The starting design is a 63-residue minibinder with three helices, and it has no reliably predicted position on its target, a phage gp6-like head-tail connector protein from Chromobacteriaceae.

Target sequence: MAAEVIRRSPAAVLTLDEVREQCRIDADLTDDDALLQMIERAAVASAEARIGGPLLLAECRETLDAWPGLPWLYLDIAGGREVVAIEALQQGQRQPLPLDAFHIERGERRLCIKPLQGWPAVDPVPGAIAIVYRAGFAEAGPDVPEDVRQWLRFRVATLYAYREEVSAGSVVALPDSLVDSLIAHYRPTESPL

Starting binder: SDFRERIEELAEEAARRLREASGSEDEDLVFVKIIERFREIEAEYPDVDLSEGVDLFFEVFRR

In silico complex, binder last:
Amino acid sequence: MAAEVIRRSPAAVLTLDEVREQCRIDADLTDDDALLQMIERAAVASAEARIGGPLLLAECRETLDAWPGLPWLYLDIAGGREVVAIEALQQGQRQPLPLDAFHIERGERRLCIKPLQGWPAVDPVPGAIAIVYRAGFAEAGPDVPEDVRQWLRFRVATLYAYREEVSAGSVVALPDSLVDSLIAHYRPTESPL
Amino acid sequence: SDFRERIEELAEEAARRLREASGSEDEDLVFVKIIERFREIEAEYPDVDLSEGVDLFFEVFRR
């Protein structure tokens, strides 16, 4: 089983002004804008890795070799919202499967797919099943949950301070356990299958 | 282009190093060093859009 984000939002979660404010940089000082953009993107990537899914709405593709033995399937990427398409290899041809053959519901952190009349037949080959779905916690940065936004603010300040401290020959960091606790509850708790 | 190739190589190195890192302190140190190298490359190509370089980096980094 392999799940990947195939189309990401190009938008930032924190604006450059929000990053400057957090790092105590003068609002009209733009010399470091590329640095700040990089730091924001790194903080978002770090949050997404810890949560297991994209913060802003994205399109995801997940492939399976076969349906599970259980009458339900949790999609791997956290924050799943809706299934766009399901395809299967059937008698040597990749066929779209009708979405109304499935009951699709949101679990606590993951989408769940349940067949209404059993799983459709698929050819016994690797990657026989492909599922395209949307995942994410918000459409735009301001709508990202406040605790995630606060985690991102701490992270950008940490990365910015590290850069200055490393350049000066010293290293200072916030403890991971304190900062990571802000977003730990977004991690999926459903059994992956 | 030469710029794209250098950014792609940096992003691949970053992804590799972060997979090898343990703990947040190691991750932060890797990111800081990668960011400094990104700025060095960027300075060599003053006509390139800064946002384009960042976008390319993360497109490759997240592969």
């Amino acid at each position: 089983m392999a799940a990947e984000v195939i189309r990401r939002s190009p938008a930032a979660v924190l604006t450059l002004d929000e990053v400057r404010e957090q790092c105590r940089i003068d609002a009209d000082l733009t010399d470091d804008d590329a640095l700040l953009q990089m730091i924001e993107r790194a903080a978002v990537a770090s949050a997404e890795a810890r949560i297991g899914g994209p913060l802003l709405l994205a399109e995801c593709r997940e492939t399976l070799d076969a349906w599970p033995g259980l009458p339900w399937l949790y999609l791997d990427i956290a924050g799943g919202r809706e299934v766009v398409a399901i395809e299967a290899l059937q008698q040597g041809q990749r066929q779209p499967l009708p979405l109304d053959a499935f009951h699709i519901e949101r679990g606590e952190r993951r989408l769940c797919i349940k067949p209404l009349q059993g799983w459709p037949a698929v050819d016994p080959v690797p990657g026989a099943i492909a599922i395209v779905y949307r995942a994410g916690f918000a459409e735009a940065g301001p709508d990202v949950p406040e605790d995630v936004r606060q985690w991102l603010r701490f992270r950008v300040a940490t990365l910015y301070a590290y850069r200055e401290e490393v350049s000066a020959g010293s290293v200072v960091a916030l403890p991971d356990s304190l900062v990571d606790s802000l977003i730990a509850h977004y991690r999926p708790t459903e059994s992956p299958l | 282009s030469d710029f794209r190739e250098r950014i792609e190589e940096l992003a691949e190195e970053a992804a590799r190093r972060l997979r090898e890192a343990s703990g947040s302190e190691d991750e932060d140190l890797v990111f800081v060093k990668i960011i400094e190298r990104f700025r060095e490359i960027e300075a060599e190509y003053p006509d390139v859009d800064l946002s384009e370089g960042v976008d390319l980096f993360f497109e490759v980094f997240r592969r």

All structures and mutation effects here are inferred by computation, not measured. Each round mutates the parent sequence, meaning the best binder so far.

## Round 1

Does V to I at position 32, in helix 2, improve the fit to the target? With the parent unplaced, its contacts are unknown.

Prediction: No, binding is about the same. An extra methylene group does not settle the pose, and valine stays.

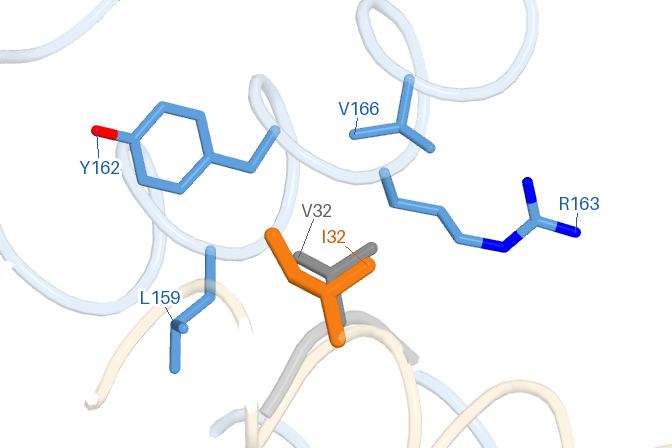
V to I at position 32, with the old side chain gray, the new one orange, and target L159, Y162, R163 and V166 blue. These views use one predicted model apiece and draw its polar contacts as dashes; a bond that most other predictions lack is treated as absent in the text.

## Round 2

Do D to A at position 55 and R to I at position 62, both in helix 3, compromise binding?

Prediction: Yes, binding suffers, and both are dropped. Two charges disappear, but no dependable pose shows which matters.

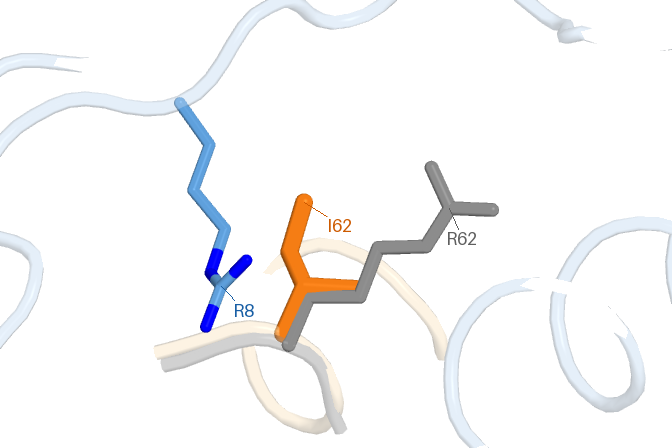
R to I at position 62 near target R8, with the old binder overlaid on the new pose.

## Round 3

What does E to R at position 20, in a loop, do to the strength of the complex?

Prediction: Nothing notable. The charge reversal leaves the placement uncertain and is not kept.

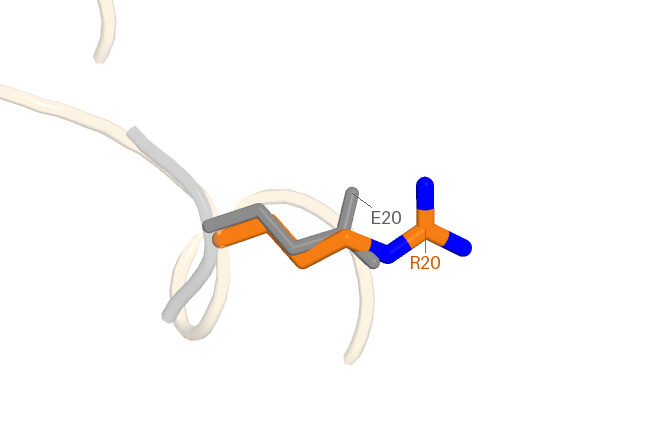
E to R at position 20, with no target residue close enough to draw.

## Round 4

Tighter or looser binding after E to H at loop position 25 and F to Y at position 38, in helix 2?

Prediction: Neither, really, so the parent stands. In this variant, H25 grazes target Y162, V172, A173, L174 and D176, while Y38 rests against target M38.

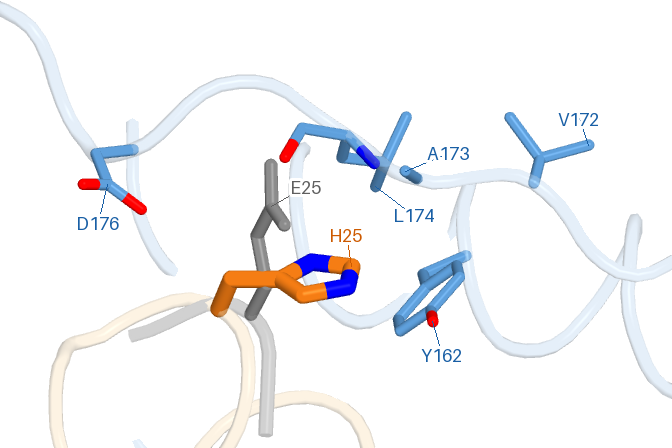
E to H at position 25, with target Y162, V172, A173, L174 and D176.

## Round 5

Following D to E at position 55, in helix 3, how does the binder compare with its parent?

Prediction: It binds comparably. Keeping the negative charge may explain the tolerance, though the pose is unresolved. Aspartate stays.

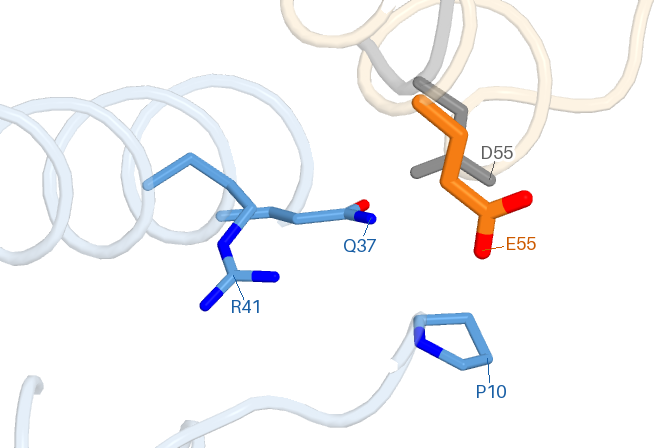
D to E at position 55, with target P10, Q37 and R41.

## Round 6

Does V to R at position 54, in helix 3, improve complementarity?

Prediction: No, binding worsens, and valine stays. No contacts can be trusted, but a long, charged side chain may suit this spot poorly.

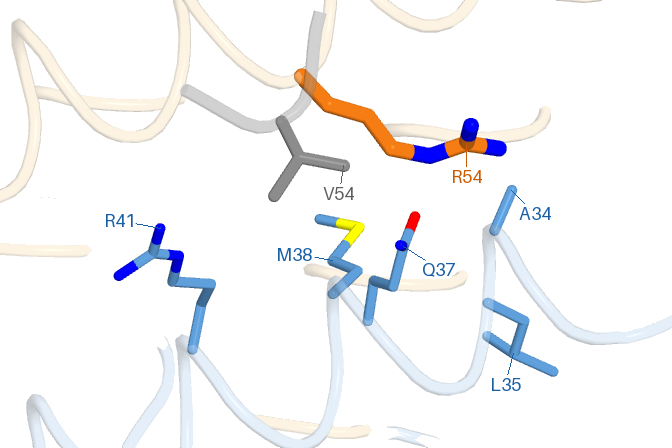
V to R at position 54, with target A34, L35, Q37, M38 and R41.

## Round 7

Does V to N at position 54 compromise binding?

Prediction: Yes, and valine again stays. The pose remains uncertain, but since small, neutral asparagine also loses, the position probably favors a hydrophobic side chain.

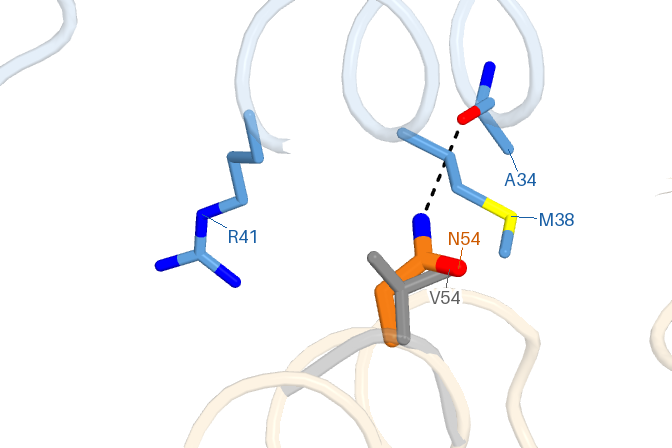
V to N at position 54 near target A34, M38 and R41, with the old binder overlaid on the new pose.

## Round 8

What does F to D at position 61, in helix 3, do to the complex?

Prediction: Weakens it, so phenylalanine remains. Trading a ring for a charge may disrupt hydrophobic packing, though no reliable contacts confirm this.

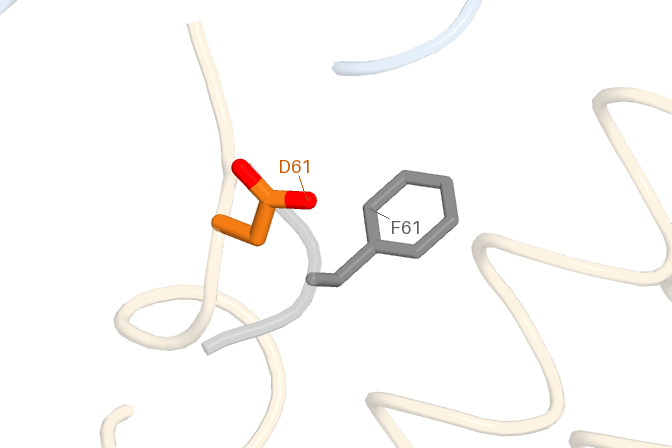
F to D at position 61, with the old binder overlaid on the new pose and no target residue nearby.

## Round 9

How does the binder compare with its parent after I to R at position 35, in helix 2, and F to Y at position 61?

Prediction: It binds comparably, still without a settled pose, and neither is kept. Unlike aspartate, tyrosine preserves the ring at 61, which may be why it is tolerated.

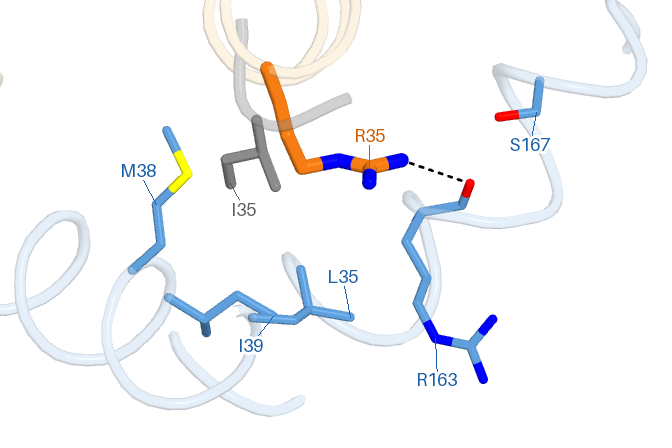
I to R at position 35, with target L35, M38, I39, R163 and S167.

## Round 10

Tighter or looser after G to P at loop position 23 and R to Y at position 62, in helix 3? Neither old residue has known contacts.

Prediction: Tighter, and both enter the parent sequence. The binder now has a defined pose, with Y62 against target R8 and P23 making no consistent target contact. Proline may stiffen the loop, and tyrosine offers arginine a flat surface, but their contributions cannot be separated.

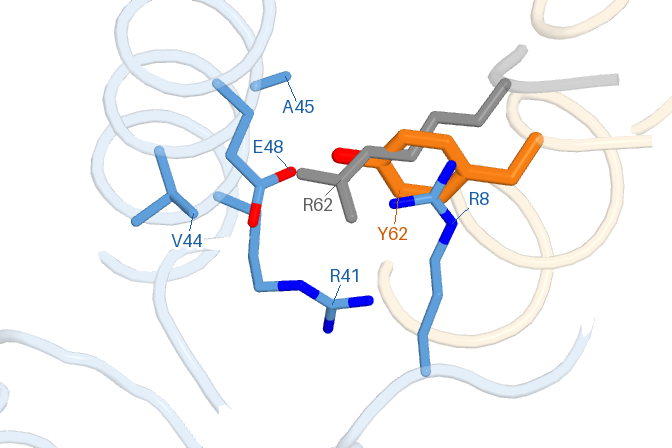
R to Y at position 62, with target R8, R41, V44, A45 and E48.

## Round 11

Do D to V at position 26 and F to L at position 57 improve the fit? The binder's loop residue D26 brushes target Y162, V172, A173 and L174, while F57, in helix 3, lies against target M38.

Prediction: No, binding worsens, and both are discarded. V26 has no lasting target contact, while L57 still meets M38. Either the altered loop or the missing ring could be responsible.

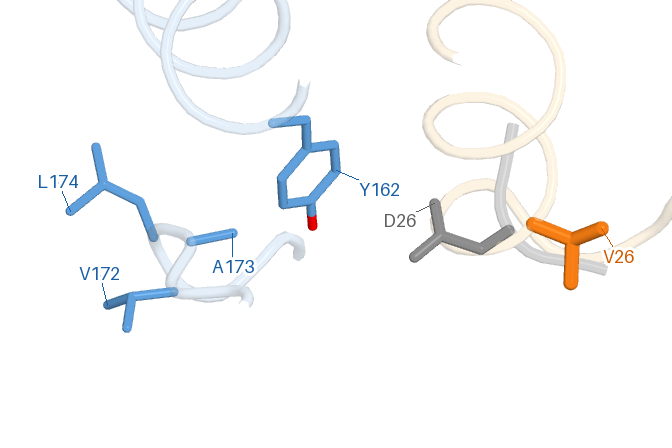
D to V at position 26, with target Y162, V172, A173 and L174.

## Round 12

Does R to E at position 39 compromise binding? This helix 2 arginine forms a salt bridge with target D32 and touches target L35, but sits near the target's positive R163.

Prediction: No, binding is intact, though no better, so arginine stays. E39 still touches L35 and pairs with R163 instead, apparently an even exchange of salt bridges.

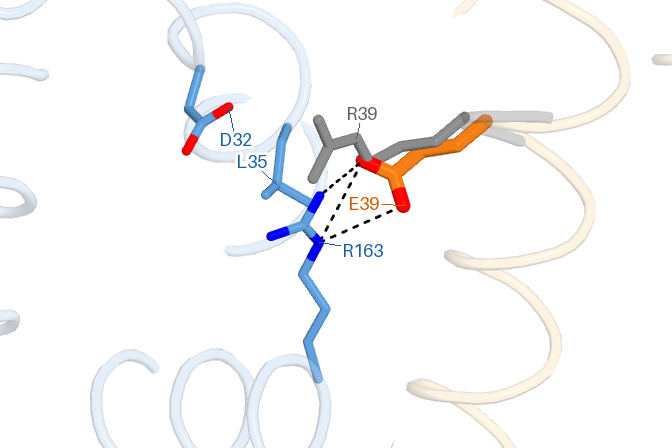
R to E at position 39, with target D32, L35 and R163.

## Round 13

What does S to H at position 51 do to the strength of the complex? The serine, in helix 3, hydrogen-bonds to target Q37.

Prediction: Strengthens it greatly, giving a new parent sequence. H51 keeps the Q37 bond and also presses against target D33 and A34. The ring's added packing likely outweighs the accompanying loss of the salt bridge between binder R39 and target D32.

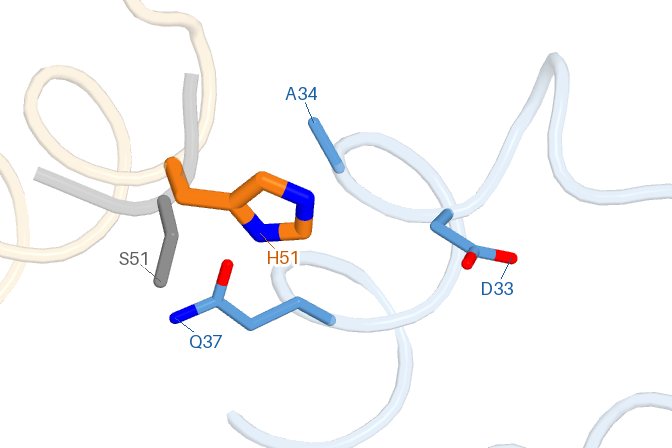
S to H at position 51, with target D33, A34 and Q37.

## Round 14

Tighter or looser after L to V at position 29 and F to I at position 38? In helix 2, L29 leans on target V171 and F38 on target M38.

Prediction: Far looser, and both are rejected. The binder loses its defined pose. Smaller, beta-branched side chains may reach the target less well or destabilize the helix, but neither mutation can be singled out.

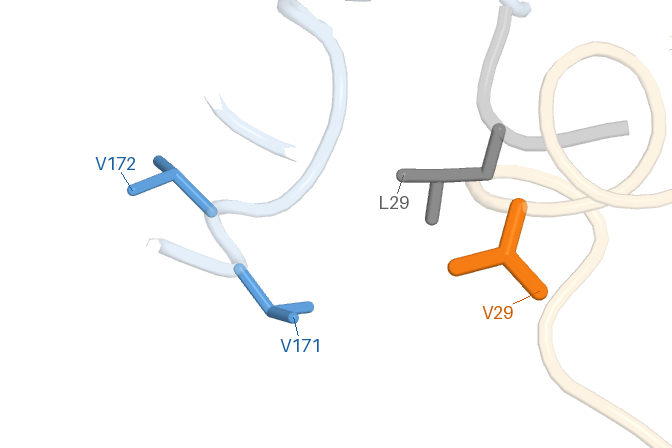
L to V at position 29, with target V171 and V172.

## Round 15

Following F to W at position 31, how does the binder compare with its parent? The phenylalanine, in helix 2, sits against target A42.

Prediction: It binds better, and tryptophan is carried forward. W31 still covers A42 and adds a hydrogen bond to target S46, which phenylalanine cannot make. That probably explains the gain, even though binder D28 loses its packing against target R155 and binder R19 approaches the like-charged target R8.

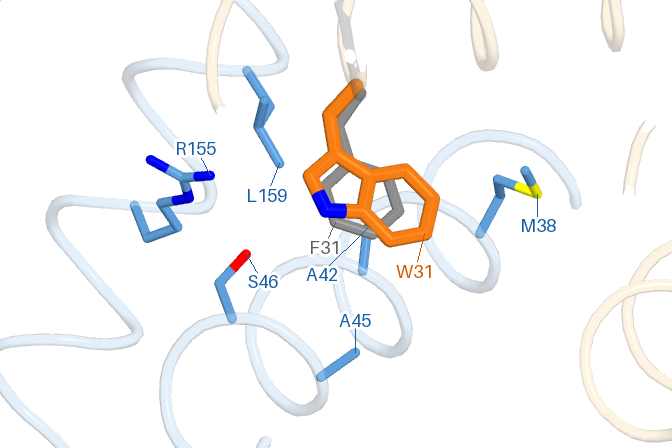
F to W at position 31, with target M38, A42, A45, S46, R155 and L159.

## Round 16

Does E to L at position 42 improve complementarity? This helix 2 glutamate only skims target A34.

Prediction: No, binding is essentially unchanged, and glutamate stays. L42 finds no regular partner on the target, suggesting a peripheral position.

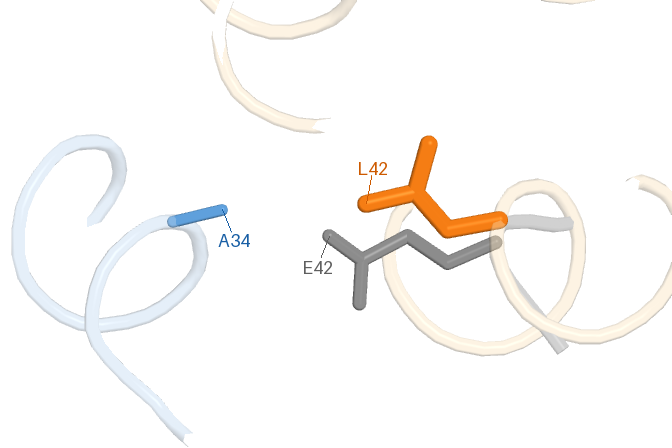
E to L at position 42, with target A34.

## Which design comes out best?

The round 15 design is predicted to bind far better than the start, with a confidently modelled interface. It carries G to P at position 23, F to W at position 31, S to H at position 51 and R to Y at position 62.

Final binder: SDFRERIEELAEEAARRLREASPSEDEDLVWVKIIERFREIEAEYPDVDLHEGVDLFFEVFYR

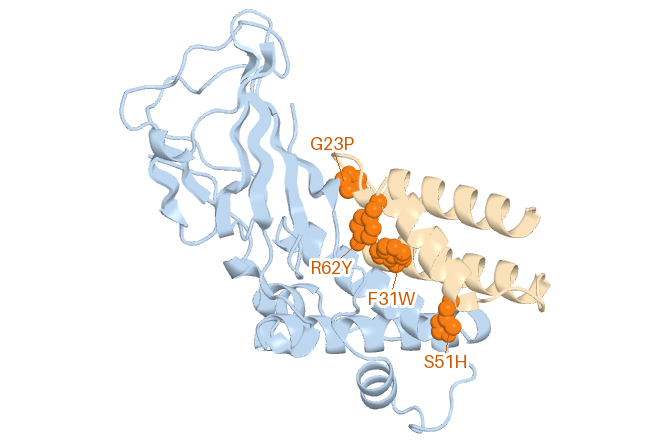
The final complex, with the target pale blue, the binder pale orange and side chains that differ from the start as orange spheres.

## What does this target want from a binder?

The predictions favor a hydrophobic face on binder helices 2 and 3, where I35, F38, V54, F57 and F58 surround target M38. Beside it, they reward rings that both pack and hydrogen-bond: binder H51 at target D33, A34 and Q37, and binder W31 at target A42 and S46. Binder Y62 meets target R8, though its benefit is seen only together with P23.

Acidic binder residues complement the target's arginines in the final model: E27 pairs with R50 and R155, D28 with R155, and D55 with R41. Binder R39 again bridges to target D32, although glutamate fares similarly in its place.

The predictions disfavor polar or charged replacements for binder V54, and aspartate at 61. They also disfavor, as pairs, removing the charges at 55 and 62, valine at 26 with leucine at 57, and above all smaller, beta-branched side chains at 29 and 38.